The starting design is an 89-residue minibinder that sits against a LA2681-like HEPN domain-containing protein from Psychrobacter, using its helix and first strand.

Target sequence: MEINECEGKFWNSDSFHYYLESEDTWDVDKYWDLEYSLIKLSKYLNDKNMIEKNLARNIYYLGNSINNLVYAHRSSTVAWTWKFDTYRYSEDDIDYCIDRFNHLMRVLWQAGSYNHEESINFFRENPLFKDI

Starting binder: FPKATLDKEKERLTIEFDDGNVLIVDLSQFSDDNNEADATLNGRPQVMVLEDGLATLYPKGSDEPDPTLMSEASLIATLVKMAIKKARE

This is the structural model for those sequences.
Amino acid sequence: MEINECEGKFWNSDSFHYYLESEDTWDVDKYWDLEYSLIKLSKYLNDKNMIEKNLARNIYYLGNSINNLVYAHRSSTVAWTWKFDTYRYSEDDIDYCIDRFNHLMRVLWQAGSYNHEESINFFRENPLFKDI
Amino acid sequence: FPKATLDKEKERLTIEFDDGNVLIVDLSQFSDDNNEADATLNGRPQVMVLEDGLATLYPKGSDEPDPTLMSEASLIATLVKMAIKKARE
């Protein structure tokens, strides 16, 4: 696993987070790409009892920032609504992604969680995961 | 969830927290060269400092942070940054 690749997927100008924060856009395809990167990270961490401090900080900051942005977009009485492709997706699709993200961020820290049958079924719903 | 209300003309953000705390921020004071702005917390004068993704509140005249909203500092910073962008388009 390459930590620099994960950080690029978290923060670079093509990332889901960048579009959500800087462009007020929930890009569902970029969400799936971010999630796939987190699944690969979960695989990398599966047999480890220790994690590099800088990697742990990045995972924490990612979860915190995305959740803050979700709360900010949904708790405002001004039109801070994110843009998304309403031709392809609904608000329910976004809610599904949010639920998936929060679940993944919780289980990412559990040693051995990648190999659980429930986790594998969860991961297979990511469109990119089919190409293991 | 907090409720955030933006007065675009005054560049003023009001955040009403579920526990009854009310924070009002003068967004007009923030700029590329200034990370501090006047605020009020429940009517009491504060200075807000935006730094490292956190919004820290200090009672005016104090060098110690007000602990009331400390656990919300990252969310407040997110709301303030979004409000500045929206107010200035």

Residues belong to the binder unless marked as the target's. Along the helix, S74 hydrogen-bonds to target N64 and N68, while L75, T78, L79 and M82 cover the target helix around N68 and A72, and K85 forms a salt bridge with target D24. On the strand, A4 pairs its backbone with target S75 and T77. Several side chains, including L6 and L13, surround target W80. Every structure and outcome here is a computed prediction rather than a lab measurement.

## Mutant 1

First comes F1Y/P45E/L79M, which is predicted to bind more tightly than the start and becomes the incumbent. In the N-terminal loop, Y1 keeps a ring against target Y71 and adds packing and a hydrogen bond with target R74. M79 retains target A72 but leaves target W80, and E45 makes no lasting contact. The new hydroxyl is a plausible contributor, though no edit is isolated.

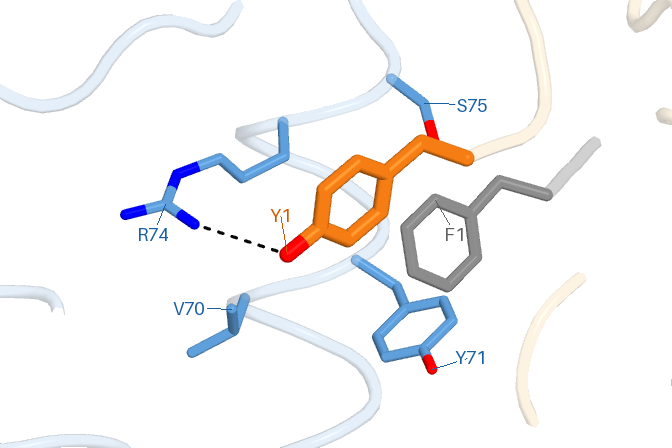
F1Y beside target V70, Y71, R74 and S75, with the old side chain gray, the new one orange and target residues blue. Dashes in these pictures mark polar contacts in a single prediction; only those that persist from model to model count as bonds in the text.

## Mutant 2

Variant K86I is predicted to lower affinity. The helix lysine pairs with target D24 and rests on target A79, whereas isoleucine lies against target W80. The nonpolar contact probably fails to repay the lost salt bridge, and K86 stays.

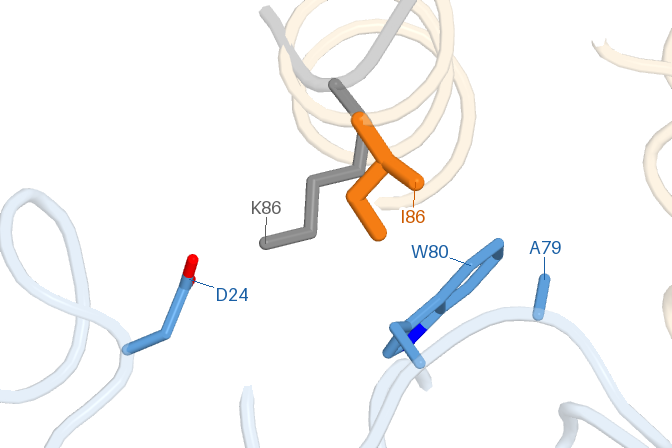
K86I with target D24, A79 and W80.

## Mutant 3

P2F/L13Q/M82N seems, in the model, to bind far less strongly than the incumbent, and has no reliable placement. Previously, the P2 backbone bonds to target S75, L13 touches target W80, and M82 spans target A72, H73 and W80. A short, polar asparagine may suit that patch poorly, but the edits cannot be separated.

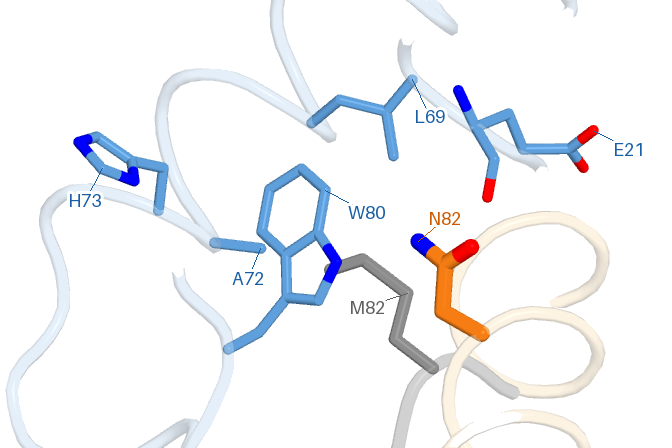
M82N among target E21, L69, A72, H73 and W80.

## Mutant 4

With P2S/T5Q/T78Q, the predicted result is a much looser binder whose position is uncertain. In the incumbent, T78 fits against target N68 and L69, while T5 only grazes target T77. Glutamine could be too long at 78, or serine could slacken the loop where P2 meets target S75.

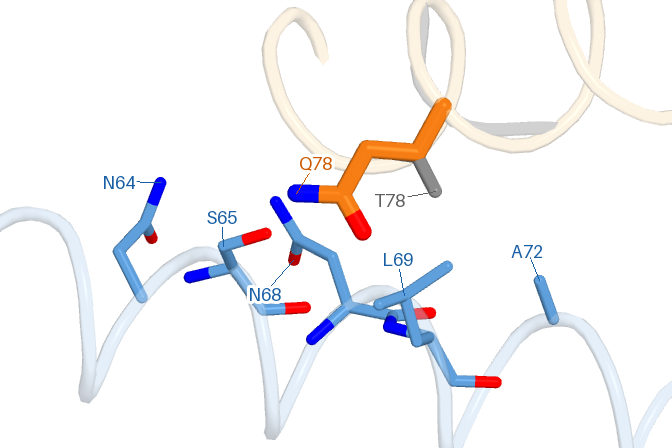
T78Q laid onto the earlier design's pose, with target N64, S65, N68, L69 and A72.

## Mutant 5

S74P is computed to reduce affinity sharply. Serine bonds to target N68 through both side chain and backbone, while proline hardly reaches it. Proline has neither a hydroxyl nor a backbone NH, which likely explains the loss.

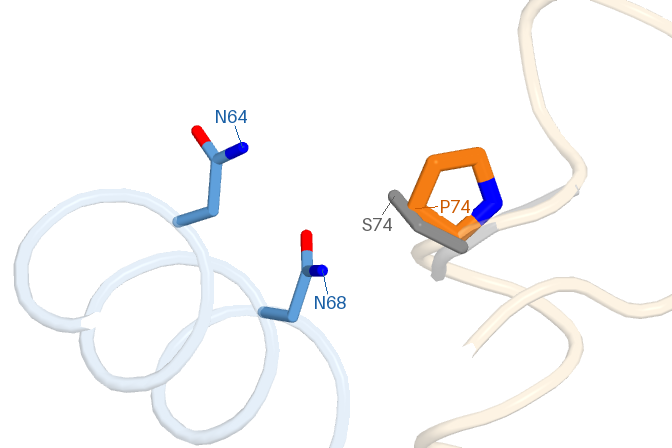
S74P facing target N64 and N68.

## Mutant 6

The K10E/A37S/L75P variant appears to bind more strongly in the prediction, and all its edits carry forward. E10 and S37 have no stable target contact, and helix residue P75 touches target N68 and Y71 just as leucine does.

The changes lie nearby: P2 and E72 engage target Y71, and L6 reaches target A79. Meanwhile, Y1 loses its hydrogen bond to target R74, and the P2 and S74 backbones release target S75 and N68. Proline may reseat the helix, but it cannot be credited alone.

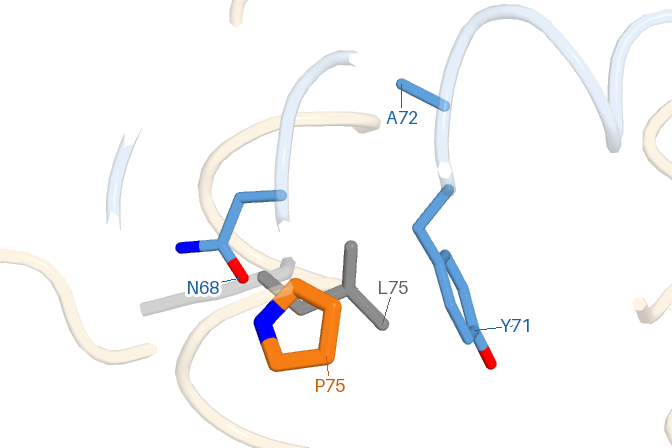
L75P against target N68, Y71 and A72.

## Mutant 7

Next is L13Q, which gives a tighter predicted binder and the new incumbent. This second-strand position leaves target W80 and now just brushes target A79. A4 and L6 also let go of target W80, while T5 gains target V78, M82 gains target L69, and Y1 regains its bond to target R74.

The benefit presumably comes from this resettling. It also suggests that mutant 3 suffers from its other edits, although the background differs.

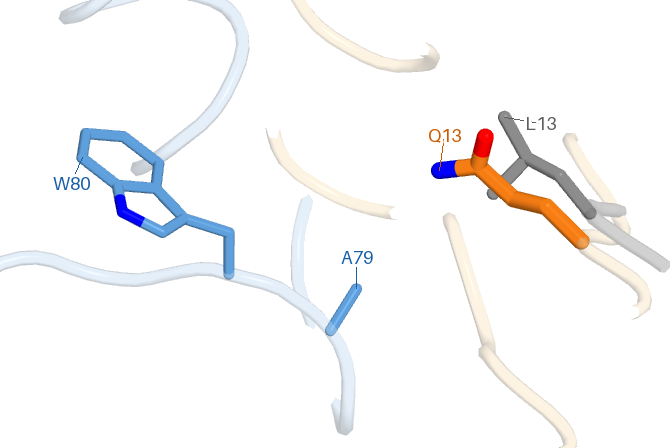
L13Q near target A79 and W80.

## Mutant 8

Y1M/P2A/P75A comes with a large predicted drop in affinity. M1 still lies on target Y71 and R74 but lacks the hydrogen bond, and A75 loses target N68. A2 gains backbone bonds to target Y71 and S75, yet S74 lets go of target N64, and E72 of target Y71. Losing the ring and the rigid prolines may unsettle this whole region.

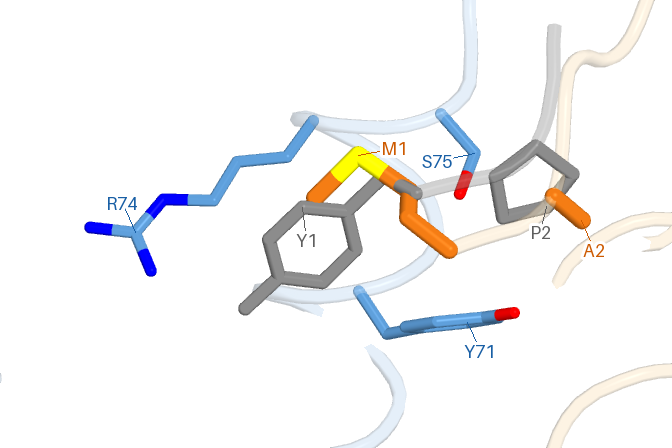
Y1M and P2A with target Y71, R74 and S75.

## Mutant 9

K3E looks about as strong a binder as the incumbent in the model, so K3 stays. Lysine skims target S75, and glutamate rests on target T77. Neither forms a salt bridge, so charge seems to matter little at this strand position.

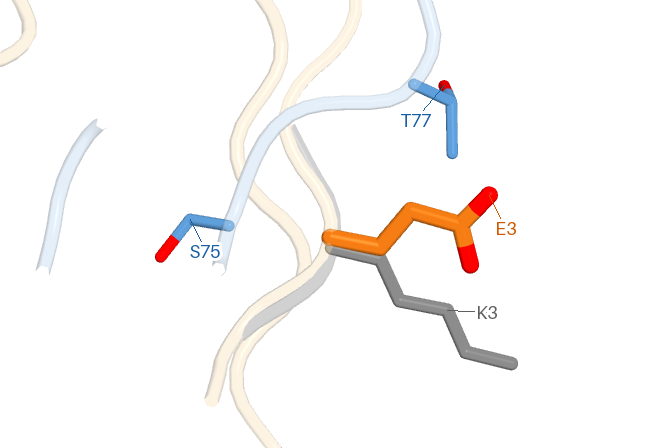
K3E alongside target S75 and T77.

## Mutant 10

Testing E72A gives a binder predicted to be about as tight as the incumbent, which is kept. Alanine removes this loop's hydrogen bond to target Y71. That bond may be worth little more than the bonds to water it replaces.

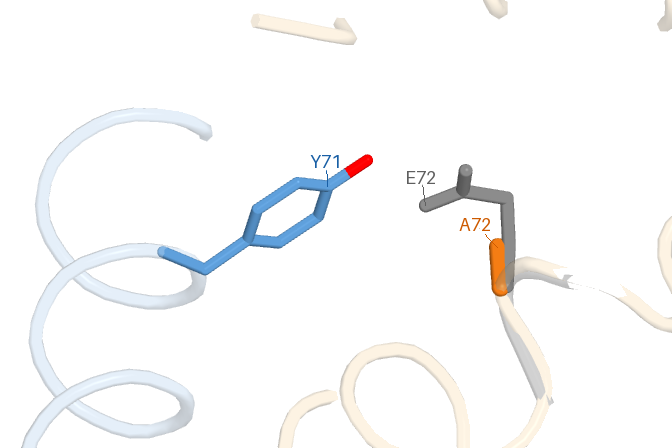
E72A next to target Y71.

## Mutant 11

Variant A4Q/K85R/K86E is predicted to lower affinity greatly. Q4 keeps the strand pairing and adds bonds to target A72 and S75, R85 preserves lysine's links to target E21 and D24, and Q4 and E86 both touch target W80. However, Y1 loses its bond to target R74, and T5 and L6 leave target V78 and A79. Bulk at position 4 may displace the strand, and E86 may repel target D24.

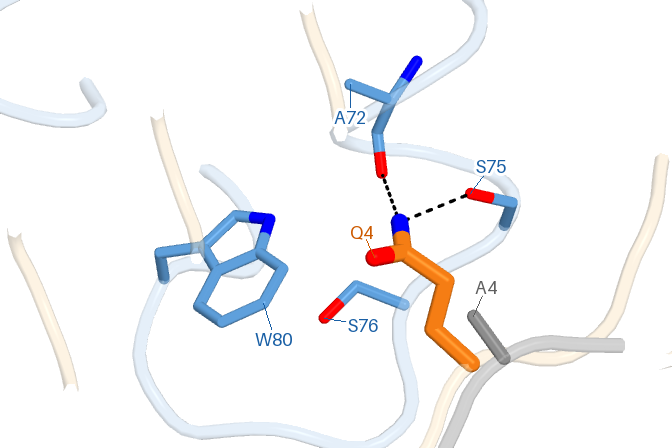
A4Q among target A72, S75, S76 and W80.

## Mutant 12

By prediction, Y1M/F17P/E89V binds far more weakly, with no dependable docking to inspect. Methionine removes the ring that meets target Y71 and R74, and valine removes a negative charge near target D24. F17 scarcely contacts target Y71, but proline in its strand could damage the fold.

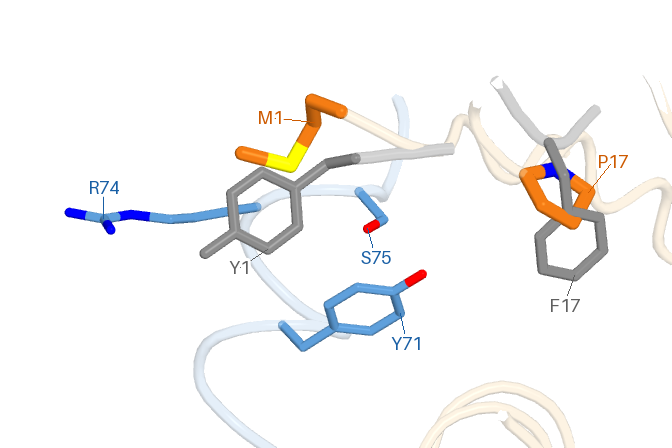
Y1M and F17P with target Y71, R74 and S75.

## Mutant 13

For A4I/F17I/E89R, the computed result is a much looser binder. I4 keeps its backbone bonds and adds target A79, and R89 turns a like-charge approach to target D24 into a salt bridge. Positions 17 and 72 lose touch with target Y71. These contacts do not explain so large a drop.

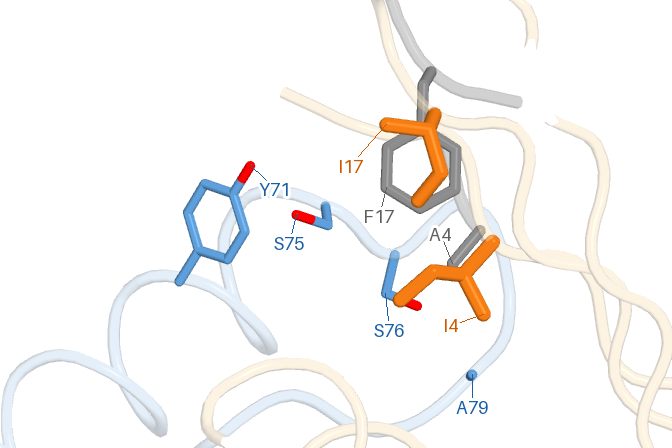
A4I and F17I near target Y71, S75, S76 and A79.

## Mutant 14

L6F/P75E/E89D is expected to lower affinity. F6 covers target V78 as well as A79, while T5 loses target V78. E75 keeps target Y71 but leaves target N68, and D89 has no persistent partner. Placing a charge in proline's packing site is one possible cost.

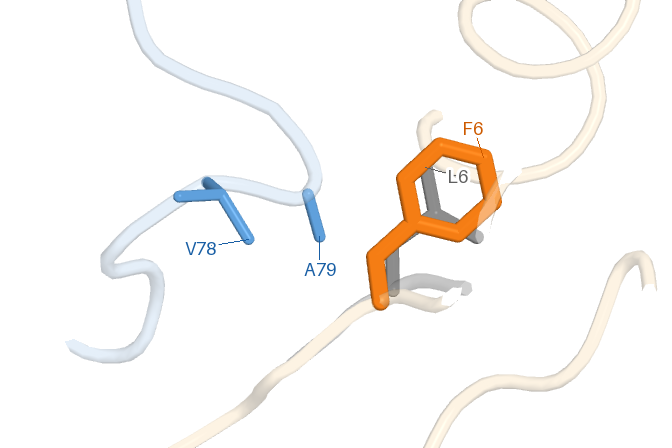
L6F over target V78 and A79.

## Mutant 15

The Y1D/S74N/M79W variant seems to bind much less strongly in the model, which cannot place it with confidence. Aspartate removes the ring lying on target Y71, asparagine alters the group bonding to target N64 and N68, and tryptophan may overfill methionine's space at target Y71 and A72. Any of these could contribute.

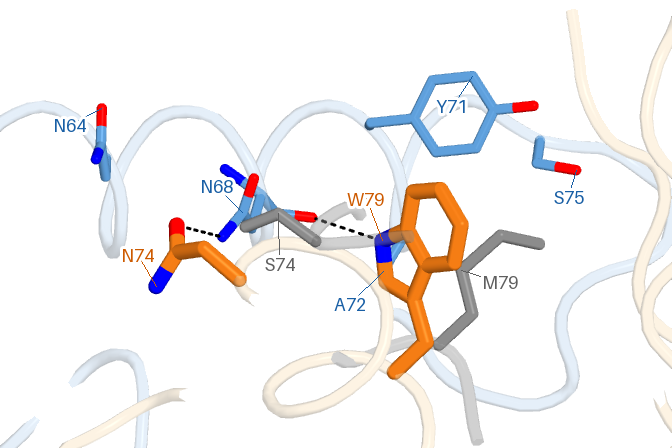
M79W and S74N with target N64, N68, Y71, A72 and S75.

## Mutant 16

Here the edits are Y1F/L6F/E89L, and the binder is predicted to be far looser. F1 stays against target Y71 and R74 without the hydrogen bond, F6 keeps target A79, and L89 has no regular contact. The missing hydroxyl is a suspect, but mutant 6 improves while losing that bond, so the explanation is incomplete.

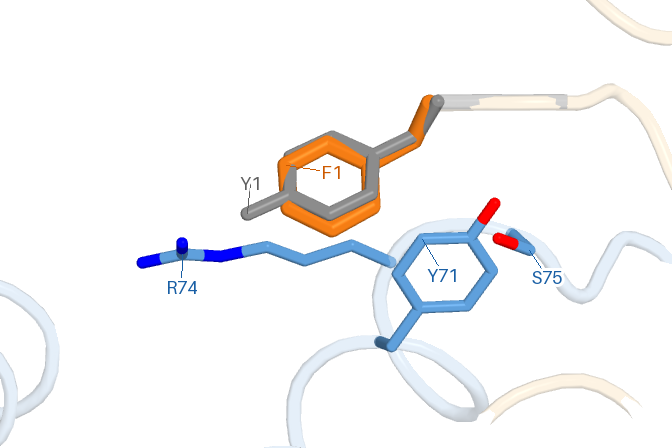
Y1F beside target Y71, R74 and S75.

## Mutant 17

L6M is predicted to roughly preserve affinity, and L6 is retained. Both side chains rest on target A79, which apparently accepts either medium-sized hydrophobic partner.

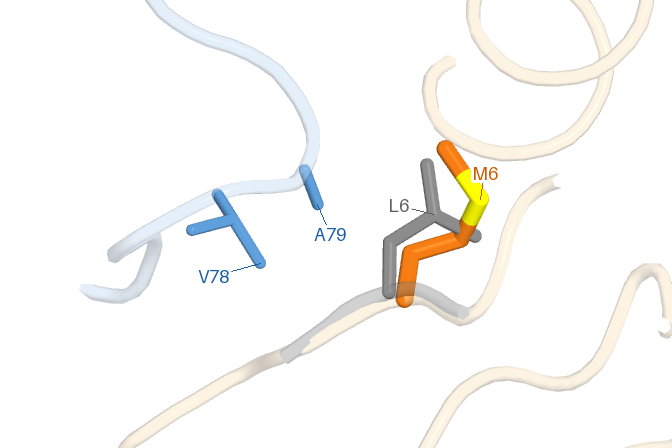
L6M next to target V78 and A79.

## Mutant 18

S74A appears, as modelled, to bind far more weakly. Without the hydroxyl, the bonds to target N64 and N68 vanish, and T5, L6 and M82 slip off target V78, A79 and L69 respectively. Since alanine suits helices, this suggests that the lost hydroxyl also matters in S74P.

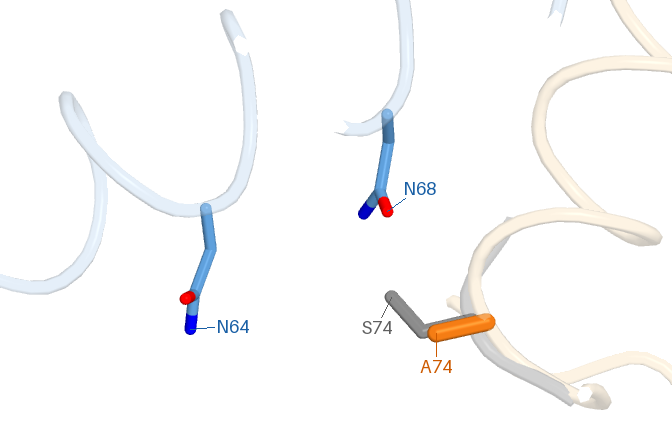
S74A facing target N64 and N68.

## Mutant 19

Evaluating P2L gives a much looser predicted binder. Leucine keeps proline's contacts with target Y71 and S75, but Y1 loses its packing against target Y71 and its bond to target R74, and E72 releases target Y71. Proline's rigidity probably helps position the neighbouring tyrosine.

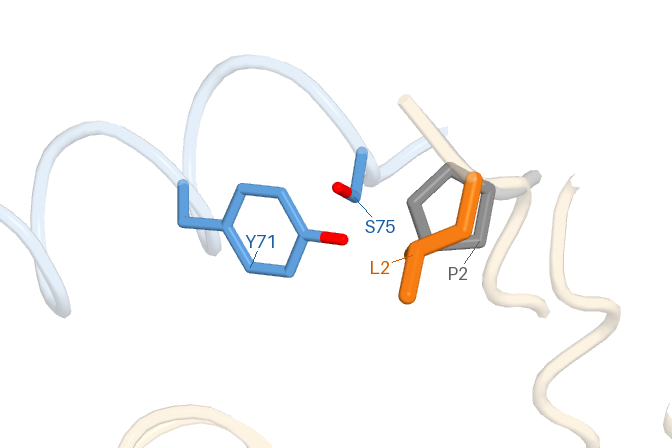
P2L against target Y71 and S75.

## What this target wants

The best design is mutant 7, carrying F1Y/K10E/L13Q/A37S/P45E/L75P/L79M. It is predicted to bind far better than the start, with a confidently modelled interface.

Final binder: YPKATLDKEEERQTIEFDDGNVLIVDLSQFSDDNNESDATLNGREQVMVLEDGLATLYPKGSDEPDPTLMSEASPIATMVKMAIKKARE

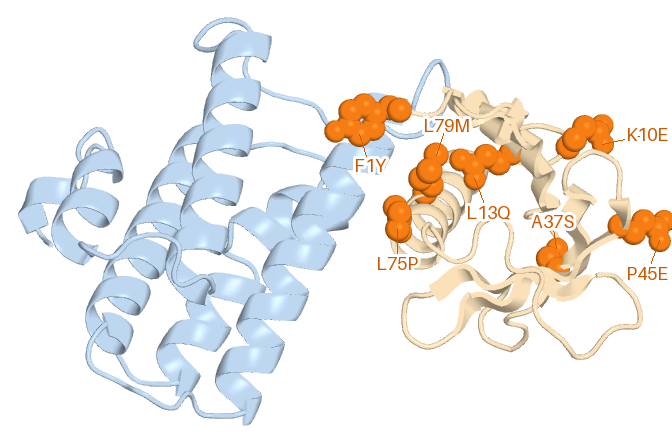
The final complex, with the target pale blue, the binder pale orange and side chains that differ from the start as orange spheres.

The predictions most clearly favor serine at 74, bonding to target N64 and N68, and proline at 2, against target Y71 and S75. Single edits also favor glutamine over leucine at 13 and lysine over isoleucine at 86, so more hydrophobic contact with target W80 is not automatically helpful. Tyrosine at 1 and proline at 75 are favored too, though only through combined edits.

The rest of the modelled interface uses a small A4 for backbone pairing, T5 and a medium hydrophobic residue at 6 on target V78 and A79, compact T78 and flexible M79 and M82 along the target helix, and positive K85 at target D24. Positions 3 and 72 tolerate the replacements tried.

The predictions argue against replacing S74 or P2. More tentatively, they disfavor extra bulk at 4, 78 or 79, a short polar residue at 82, a charge at 75 and the loss of F17, even where a mutant gains new contacts.